# Reading a minibinder interface, one swap at a time

A lone tryptophan sits on a loop at this binding site, among acidic side chains and nonpolar patches. It belongs to the target, Immunity protein 51 of a polymorphic toxin system from Gammaproteobacteria, possibly represented here by just one domain. All structures and binding effects below are computed, not measured, and may be mistaken.

Target sequence: MLRALHDVNNMNLFFIRPGYESDHDLIEFSGDHRSDDFTSVFPILENALKPSRITLEDFVTDDYVWEFEFESGIFELNDDWGGLFIITKTNHENVINQISKALVSSGYFKEIKVDTSQYT

Starting binder: PTPEEIGEEFVRRIRKALGDKDERLQKALERLARKVRQYRSEEDDDEVEEALYEVADAVKEYLKENKHKISFKKKREVRMAFKDFIDKMFLGQ

Predicted starting complex, target first:
Amino acid sequence: MLRALHDVNNMNLFFIRPGYESDHDLIEFSGDHRSDDFTSVFPILENALKPSRITLEDFVTDDYVWEFEFESGIFELNDDWGGLFIITKTNHENVINQISKALVSSGYFKEIKVDTSQYT
Amino acid sequence: PTPEEIGEEFVRRIRKALGDKDERLQKALERLARKVRQYRSEEDDDEVEEALYEVADAVKEYLKENKHKISFKKKREVRMAFKDFIDKMFLGQ
Repeated sequence: MLRALHDVNNMNLFFIRPGYESDHDLIEFSGDHRSDDFTSVFPILENALKPSRITLEDFVTDDYVWEFEFESGIFELNDDWGGLFIITKTNHENVINQISKALVSSGYFKEIKVDTSQYT
Repeated sequence: PTPEEIGEEFVRRIRKALGDKDERLQKALERLARKVRQYRSEEDDDEVEEALYEVADAVKEYLKENKHKISFKKKREVRMAFKDFIDKMFLGQ
């Protein structure tokens, strides 16, 4: 009994876009981030970035917001019913680049390009 | 502030952040406002809490349906509105 080999089409996807009503880019993940087969982002970020502090806040709307503090800055991993996102707080461009690199280097995520004109 | 005032502020904050066009959300907000207006003692807490969770459910559905139309500033305002309501209504803040 052979399992089908995974190819690039089975990887989880993310893209970088302008935040709506924001001066900064964010990372948005495609697909159903709450499905059983969606690769967990949290341990990839923890292992790659070696954060000095992580805090969690959860809400009655089932929103989950992790704030990561690490050497290069501060960001949130935002999980709500609308999607999964990474929102930077400081050192925005550098933090986005490091997170994107960590996601791609994990082998479980692939960056795609999208038309960003709709987000401005 | 009175329970009624706490409820009116909550409804205003949700409507400011998410608008007033979604029928399910507006019905849930109106039910909550009614339950808070009827509030007299801690024995009424369960009815208000039930109405609050109905609003939370309507917000969850709204986010699913409008995920690319809602800024993170607005999402944070909604989260804080729920937190402030709970703090003021149930925790004596």

The binder has 93 residues and meets the target mainly through helices 3 and 4 and the loop between them. Every swap is in the binder, and each design is built on and compared with the current lead, the best design up to that point.

## p.Phe10Leu and p.Met89Phe

Consider swapping Phe10 in helix 1 and Met89 in helix 4, neither of which steadily touches the target. Predicted affinity is neither appreciably raised nor lowered. The new residues also stay out of the interface, which probably explains the indifference. Neither is kept.

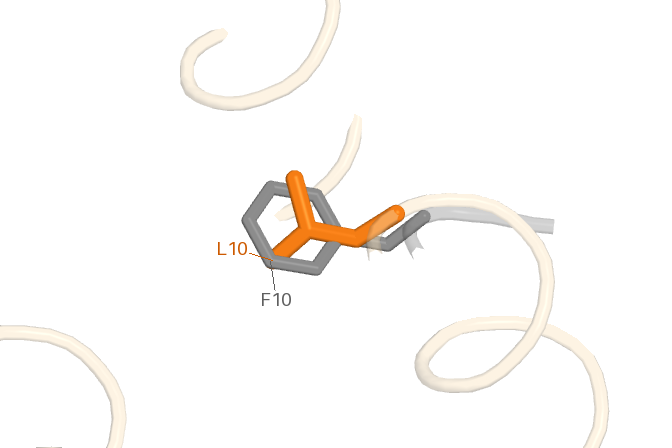
Position p.Phe10Leu has no target residue close enough to draw; close-ups show the old side chain in gray, the new in orange and target residues in blue. Throughout, dashed lines are the polar contacts of just the one model drawn; the discussion ignores those that don't recur across predictions.

## p.Ala56Tyr

Ala56 in helix 3 rests against target Val60. When tyrosine is introduced here, predicted binding is greatly weakened. No reliable bound arrangement emerges, plausibly because a large ring cannot fit where a methyl group sat.

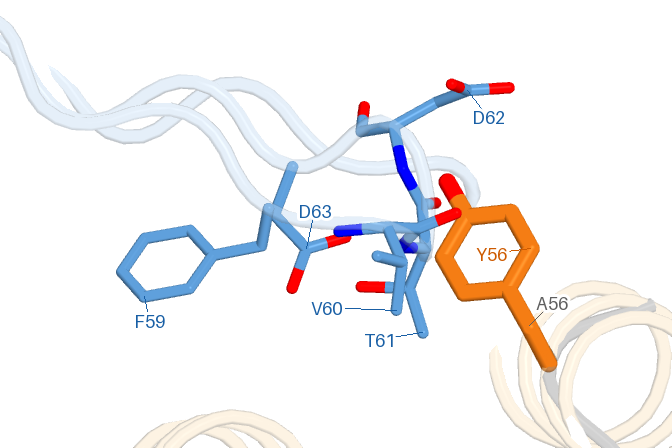
The p.Ala56Tyr variant is laid onto the earlier design's pose, beside target Phe59 through Asp63.

## p.Arg76Lys

Binder Arg76 in helix 4 forms a salt bridge with target Glu76. Under the lysine variant, interaction is predicted to be disfavoured. Lysine keeps the charge but finds no lasting partner, suggesting that this bridge needs arginine's longer reach or its broad guanidinium group.

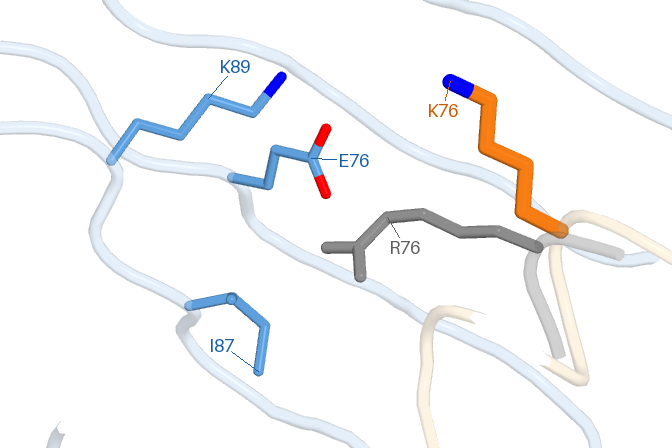
Here p.Arg76Lys appears with target Glu76, Ile87 and Lys89.

## p.Ala56Ser and p.Phe72Trp

Ala56 touches target Val60, while Phe72 in helix 4 lies against target Leu26, Asn78, Phe85 and Ile87. There is reason to expect that this pair makes binding much weaker. Ser56 hydrogen-bonds to the Val60 backbone, but Trp72 retains only Ile87. The larger ring may fit poorly, although either swap could be responsible.

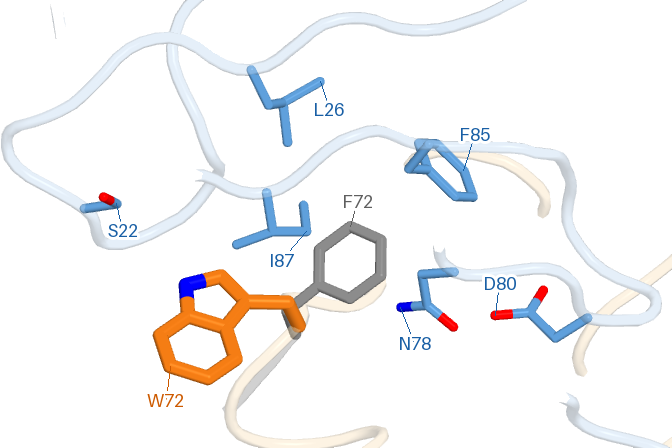
The p.Phe72Trp site is shown with target Leu26, Asn78, Phe85 and Ile87, among others.

## p.Lys64Ser, p.Lys67Leu and p.Lys74Pro

Lys64 in helix 3 leans on target Trp81, loop residue Lys67 meets target Gly82, and Lys74 in helix 4 grazes target Glu21. The predicted effect of replacing all three is strongly negative, and the binder's placement becomes uncertain. Losing positive charge near an acidic surface could hurt, as could putting proline into a helix.

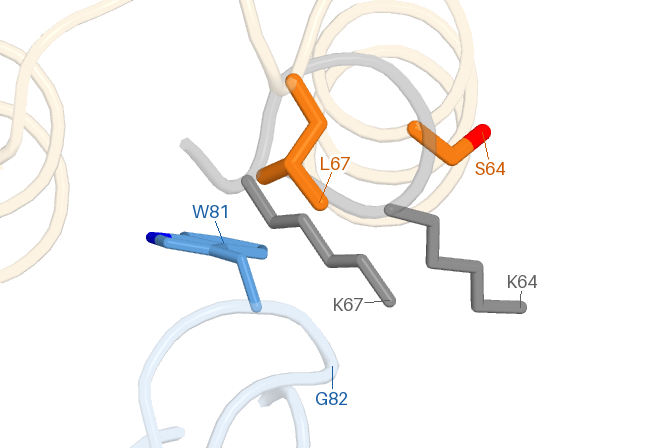
Both p.Lys67Leu and p.Lys64Ser are drawn near target Trp81 and Gly82.

## p.Lys60Ser and p.Lys67Glu

Consider changing Lys67, beside target Gly82, together with Lys60 in helix 3, which contacts target Thr61, Asp62 and Trp81 and forms a salt bridge with Asp62. Predicted affinity is lowered.

Ser60 still touches Trp81 and hydrogen-bonds to the Thr61 backbone, but the bridge is gone. Glu67 keeps Gly82 while bringing negative charge near target Glu28, and binder Lys75 loses its packing against target Asp80. Poorer charge matching is a likely cause.

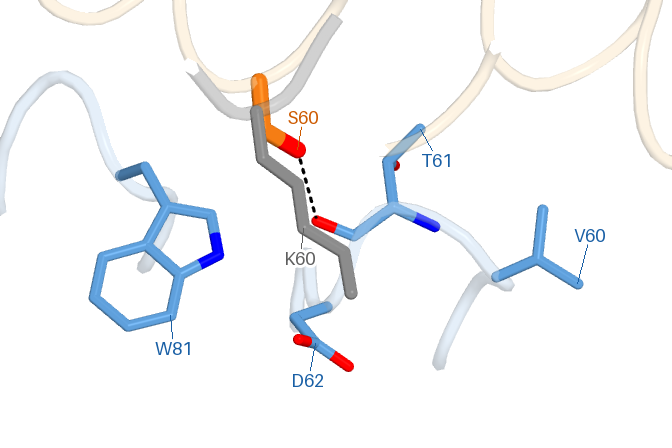
This view places p.Lys60Ser among target Val60, Thr61, Asp62 and Trp81.

## p.Lys60Arg

Lys60 lies against target Thr61 and Trp81 while pairing with Asp62. When arginine alone is introduced, modelled binding is greatly weakened, with no dependable docking. The charge is unchanged, so shape probably matters: this space may suit lysine's slim tip better than a wide guanidinium group.

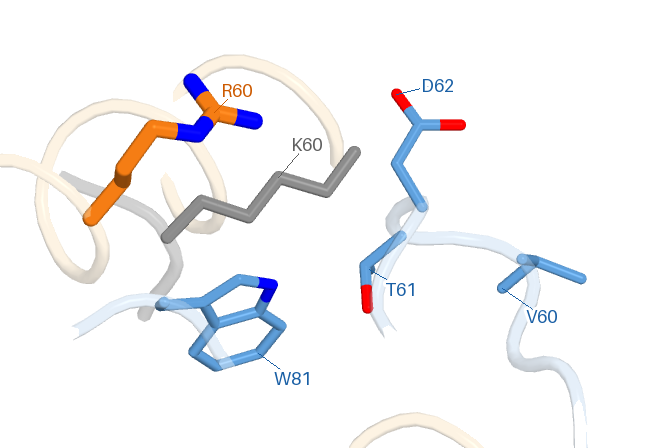
Target Val60, Thr61, Asp62 and Trp81 surround p.Lys60Arg.

## p.Asp20Asn, p.Arg40Glu and p.Phe82Leu

Asp20 in a loop and Arg40 in helix 2 have no stable target contacts, whereas Phe82 in helix 4 covers target Val60 and Thr61. Under this triple variant, interaction is predicted to be favoured, and it becomes the current lead.

Leu82 touches only Val60, and Asn20 and Glu40 remain off the interface. A smaller nonpolar residue may let the helices settle better, but the contacts do not explain the gain or assign it to one swap.

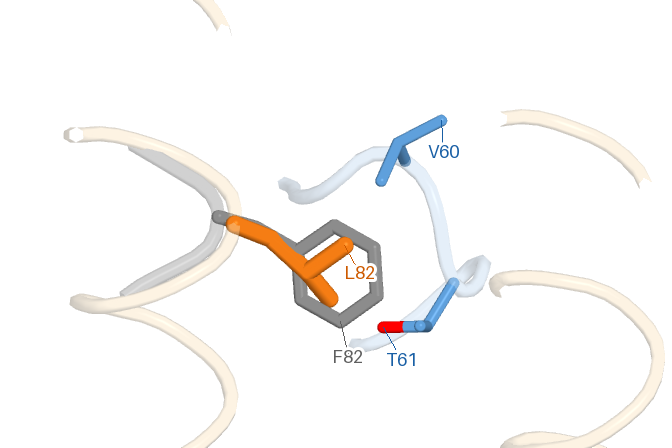
The p.Phe82Leu swap is shown beside target Val60 and Thr61.

## p.Val59Thr and p.Leu82Met

Val59 in helix 3 contacts target Thr61, and Leu82 contacts target Val60. There is reason to expect that these swaps make binding weaker. Thr59 keeps Thr61, and Met82 reaches both Val60 and Thr61, so more contact need not mean a better design. Threonine's polarity or methionine's flexibility might carry a cost.

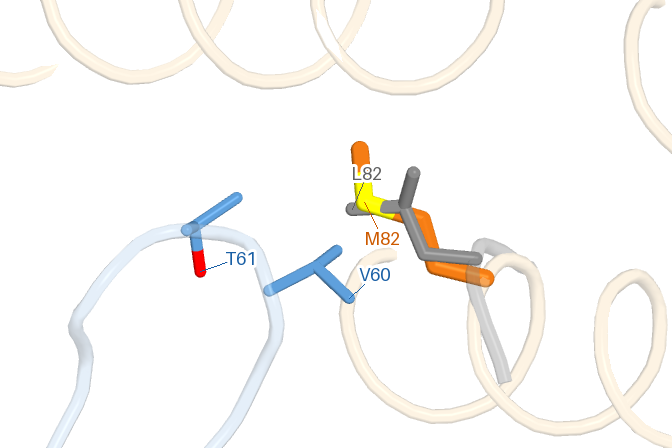
Here p.Leu82Met faces target Val60 and Thr61.

## p.Leu25Ile, p.Lys60Arg and p.Glu65Lys

Leu25 in helix 2 and Glu65 in helix 3 make no lasting target contact, while Lys60 holds its bridge to target Asp62. The computed effect of the three swaps is strongly negative, with no trustworthy complex. Arg60 behaved this way alone, so it is the likely cause, and its companions do not rescue it.

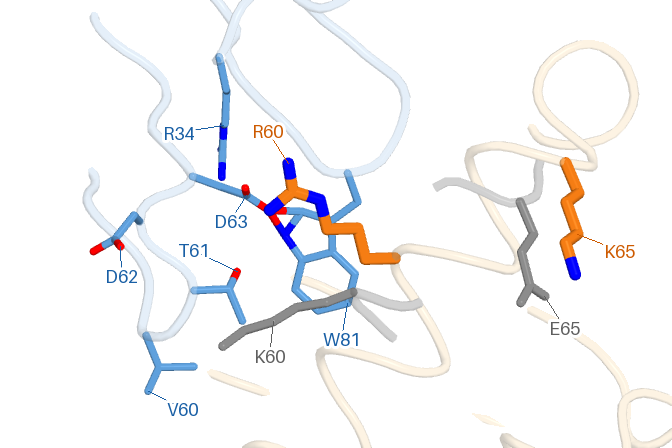
The p.Lys60Arg and p.Glu65Lys swaps appear with target Arg34, Val60 through Asp63, and Trp81.

## p.Leu63Val

Consider shortening Leu63 in helix 3, which began against target Trp81 and touches target Asp80 in the current lead. Predicted affinity is raised, and this design becomes the current lead.

Val63 only brushes Asp80, Trp81 and Gly82, and binder Ser71 stops packing against target Glu21. No added contact accounts for the improvement. Perhaps the shorter side chain relieves crowding at this target loop.

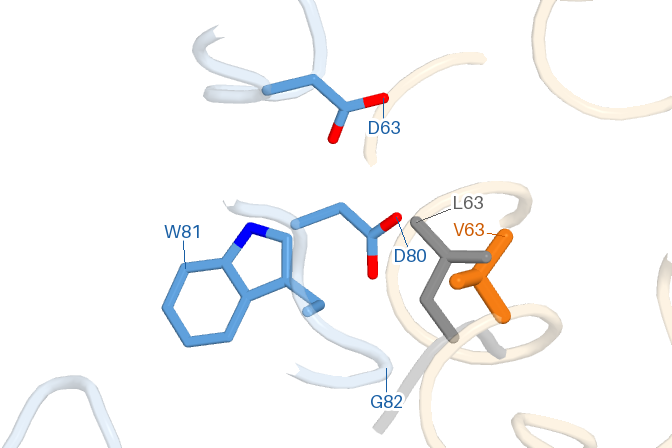
Target Asp63, Asp80, Trp81 and Gly82 are drawn around p.Leu63Val.

## p.Ala56Glu, p.Phe72His and p.Leu82Phe

Ala56 and Leu82 both meet target Val60, and Phe72 occupies the patch around target Phe85 and Ile87. When these swaps are introduced, predicted binding is greatly weakened.

Glu56 touches target Thr61 but puts like charge near Asp62, His72 keeps only Ile87, and Phe82 spans Val60 and Thr61. Binder Lys67 gains a bridge to target Glu28, yet binder Tyr53, Val59 and Lys60 lose packing on Val60, Thr61 and Asp62, respectively. Repulsion and bulk may be displacing helix 3, though no swap is isolated.

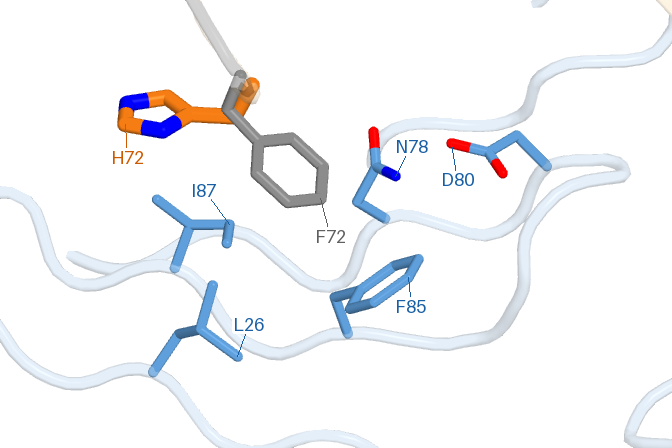
The p.Phe72His swap is shown with target Leu26, Asn78, Asp80, Phe85 and Ile87.

## p.Lys74Tyr and p.Arg79Met

Lys74 now forms a salt bridge with target Glu21. Arg79 in helix 4 bridges target Asp63 and Asp80, hydrogen-bonds to Asn78 and lies against Phe59. Under this variant, interaction is predicted to be heavily disfavoured, and no convincing pose is found. Neither replacement is charged, so the forfeited salt bridges are a likely explanation.

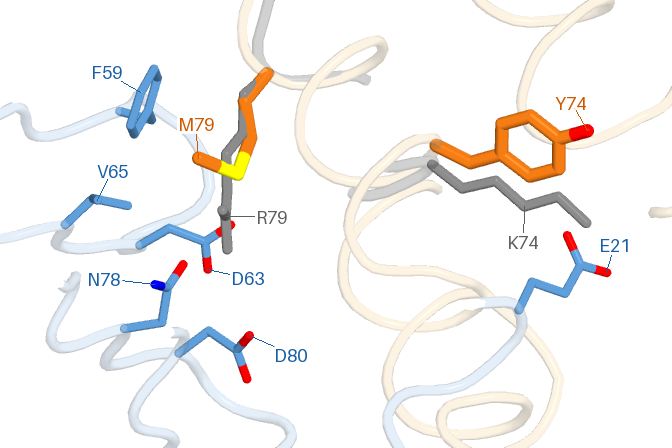
Both p.Arg79Met and p.Lys74Tyr appear with target residues including Glu21, Phe59, Asp63 and Asp80.

## p.Lys60Phe and p.Lys75Tyr

Lys60 pairs with target Asp62, and Lys75 in helix 4 packs and pairs with target Asp80. There is reason to expect that two aromatic replacements make binding much weaker. The model cannot place the binder with confidence, probably because bulky neutral rings leave both aspartates without these charged partners.

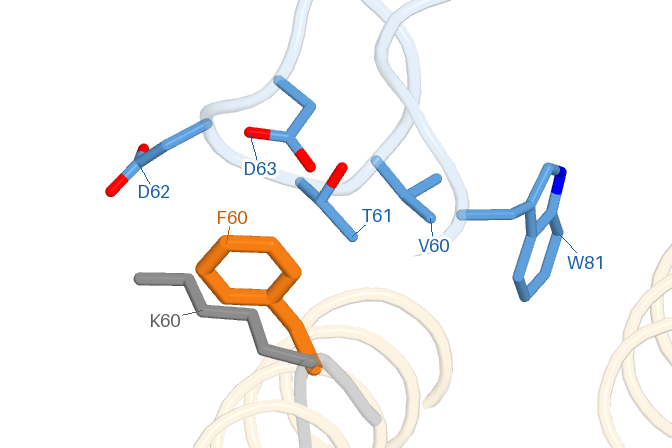
Here p.Lys60Phe is drawn with target Val60 through Asp63 and Trp81.

## p.Asp46Glu

Asp46 in helix 3 has no steady partner on the target. The predicted effect of glutamate here is essentially neutral. It preserves the charge and likewise stays clear of the target, so little change is unsurprising. The current lead stands.

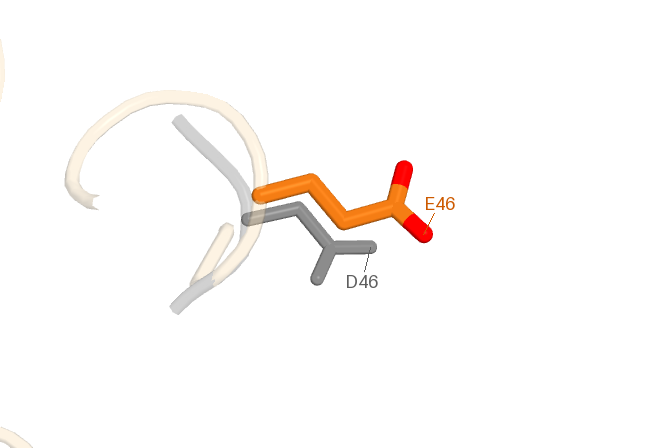
No target residue lies close enough to be drawn with p.Asp46Glu.

## p.Phe72Gln and p.Lys74Arg

Consider replacing Phe72, against target Leu26, Asn78, Phe85 and Ile87, along with Lys74, paired with target Glu21. Predicted affinity is raised, and both swaps enter the current lead.

Gln72 keeps Phe85 and Ile87, and Arg74 maintains the bridge. Binder His68 gains a backbone hydrogen bond to target Tyr20, and binder Ser71 packs against and hydrogen-bonds to Glu21, while binder Arg79 loses its hydrogen bond to Asn78. The pair may seat the binder's loop more closely, but their separate contributions are unknown.

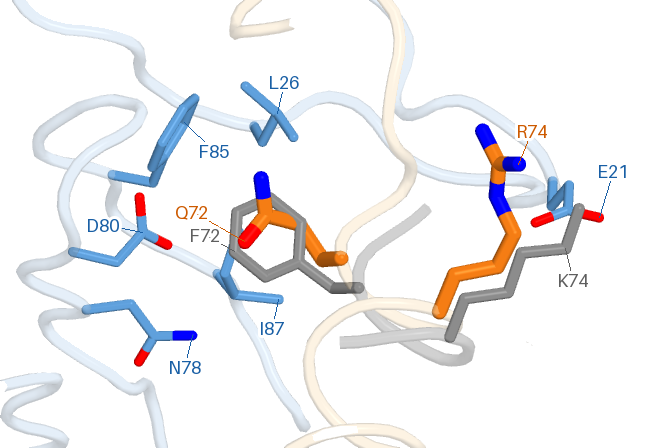
The p.Phe72Gln and p.Lys74Arg swaps appear with target residues including Glu21, Leu26, Phe85 and Ile87.

## p.Arg74Ala, p.Lys75Arg and p.Leu82Ile

Arg74 bridges to target Glu21, Lys75 bridges to target Asp80, and Leu82 rests on target Val60. When all three are swapped, modelled binding is greatly weakened.

Arg75 keeps its bridge and adds target Gly82 and Phe85, and Ile82 retains Val60. However, Ala74 makes no lasting contact, binder Ser71 lets go of Glu21, and binder Ile86 loses its packing on Val60. Losses at both ends of helix 4 seem to outweigh the additions.

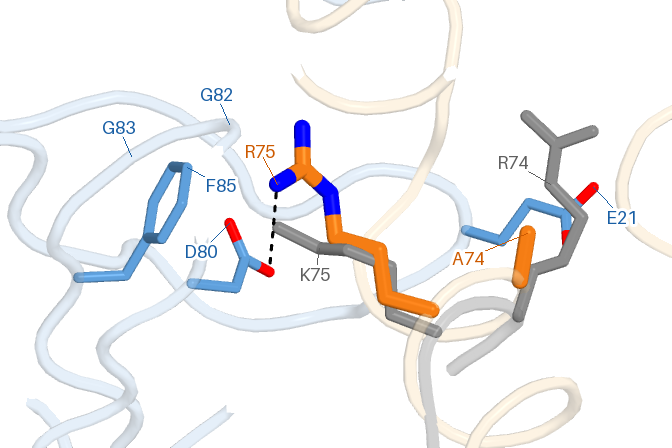
Here p.Lys75Arg and p.Arg74Ala are shown with target Glu21, Asp80, Gly82, Gly83 and Phe85.

## p.Arg74Asn

Arg74 forms a salt bridge with target Glu21. Under the asparagine variant, interaction is predicted to be disfavoured. The shorter, neutral residue has no stable partner, and binder His68 and Ser71 lose their hydrogen bonds to target Tyr20 and Glu21. This single swap suggests that Arg74 helps hold the neighbouring loop against the target.

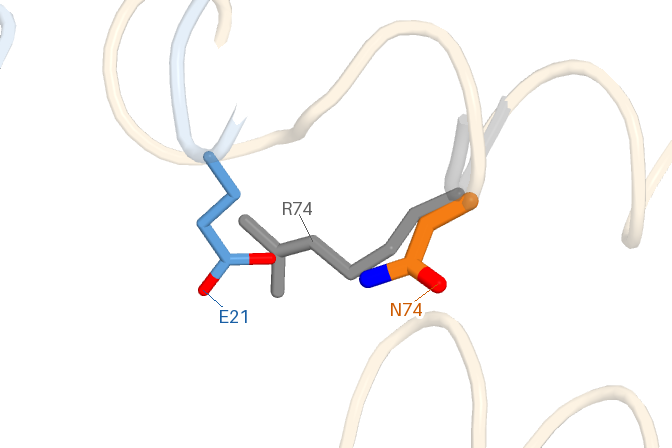
The p.Arg74Asn swap is drawn beside target Glu21.

## The resulting binder

The best design overall carries p.Asp20Asn, p.Arg40Glu, p.Leu63Val, p.Phe72Gln, p.Lys74Arg and p.Phe82Leu. It is predicted to bind far better than the starting binder, and its interface is modelled with confidence.

Its sequence: PTPEEIGEEFVRRIRKALGNKDERLQKALERLARKVRQYESEEDDDEVEEALYEVADAVKEYVKENKHKISQKRKREVRMALKDFIDKMFLGQ

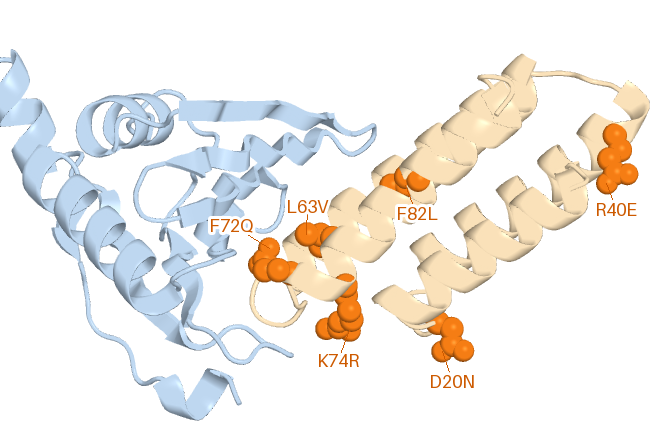
The whole complex shows the target in pale blue, the binder in pale orange and side chains that differ from the start as orange spheres.

## What this target wants

The predictions favor positive side chains matched to the target's acids: binder Lys60 to Asp62, Arg74 to Glu21, Lys75 to Asp80, Arg76 to Glu76, and Arg79 to Asp63 and Asp80. Binder Lys83 also pairs with Glu57, though it is untested. Lysine and arginine are not interchangeable, since single swaps favor lysine at binder position 60 and arginine at 76.

Around target Val60 and Thr61, the preferred design uses binder Tyr53, Ala56, Val59, Leu82 and Ile86, with a small side chain at 56. Near the target's Trp81 loop, the predictions favor valine over leucine at binder position 63, with Lys64 and Lys67 retained. Binder position 72 need not be aromatic, as glutamine serves against target Phe85 and Ile87 when accompanied by Arg74.

The predictions argue against bulk at binder position 56 and a short neutral residue at 74. On less direct evidence from combined swaps, they also discourage acidic residues at 56 or 67 and trading salt-bridging residues for neutral ones. Extra contacts alone are a poor guide, because several favored swaps make a side chain smaller.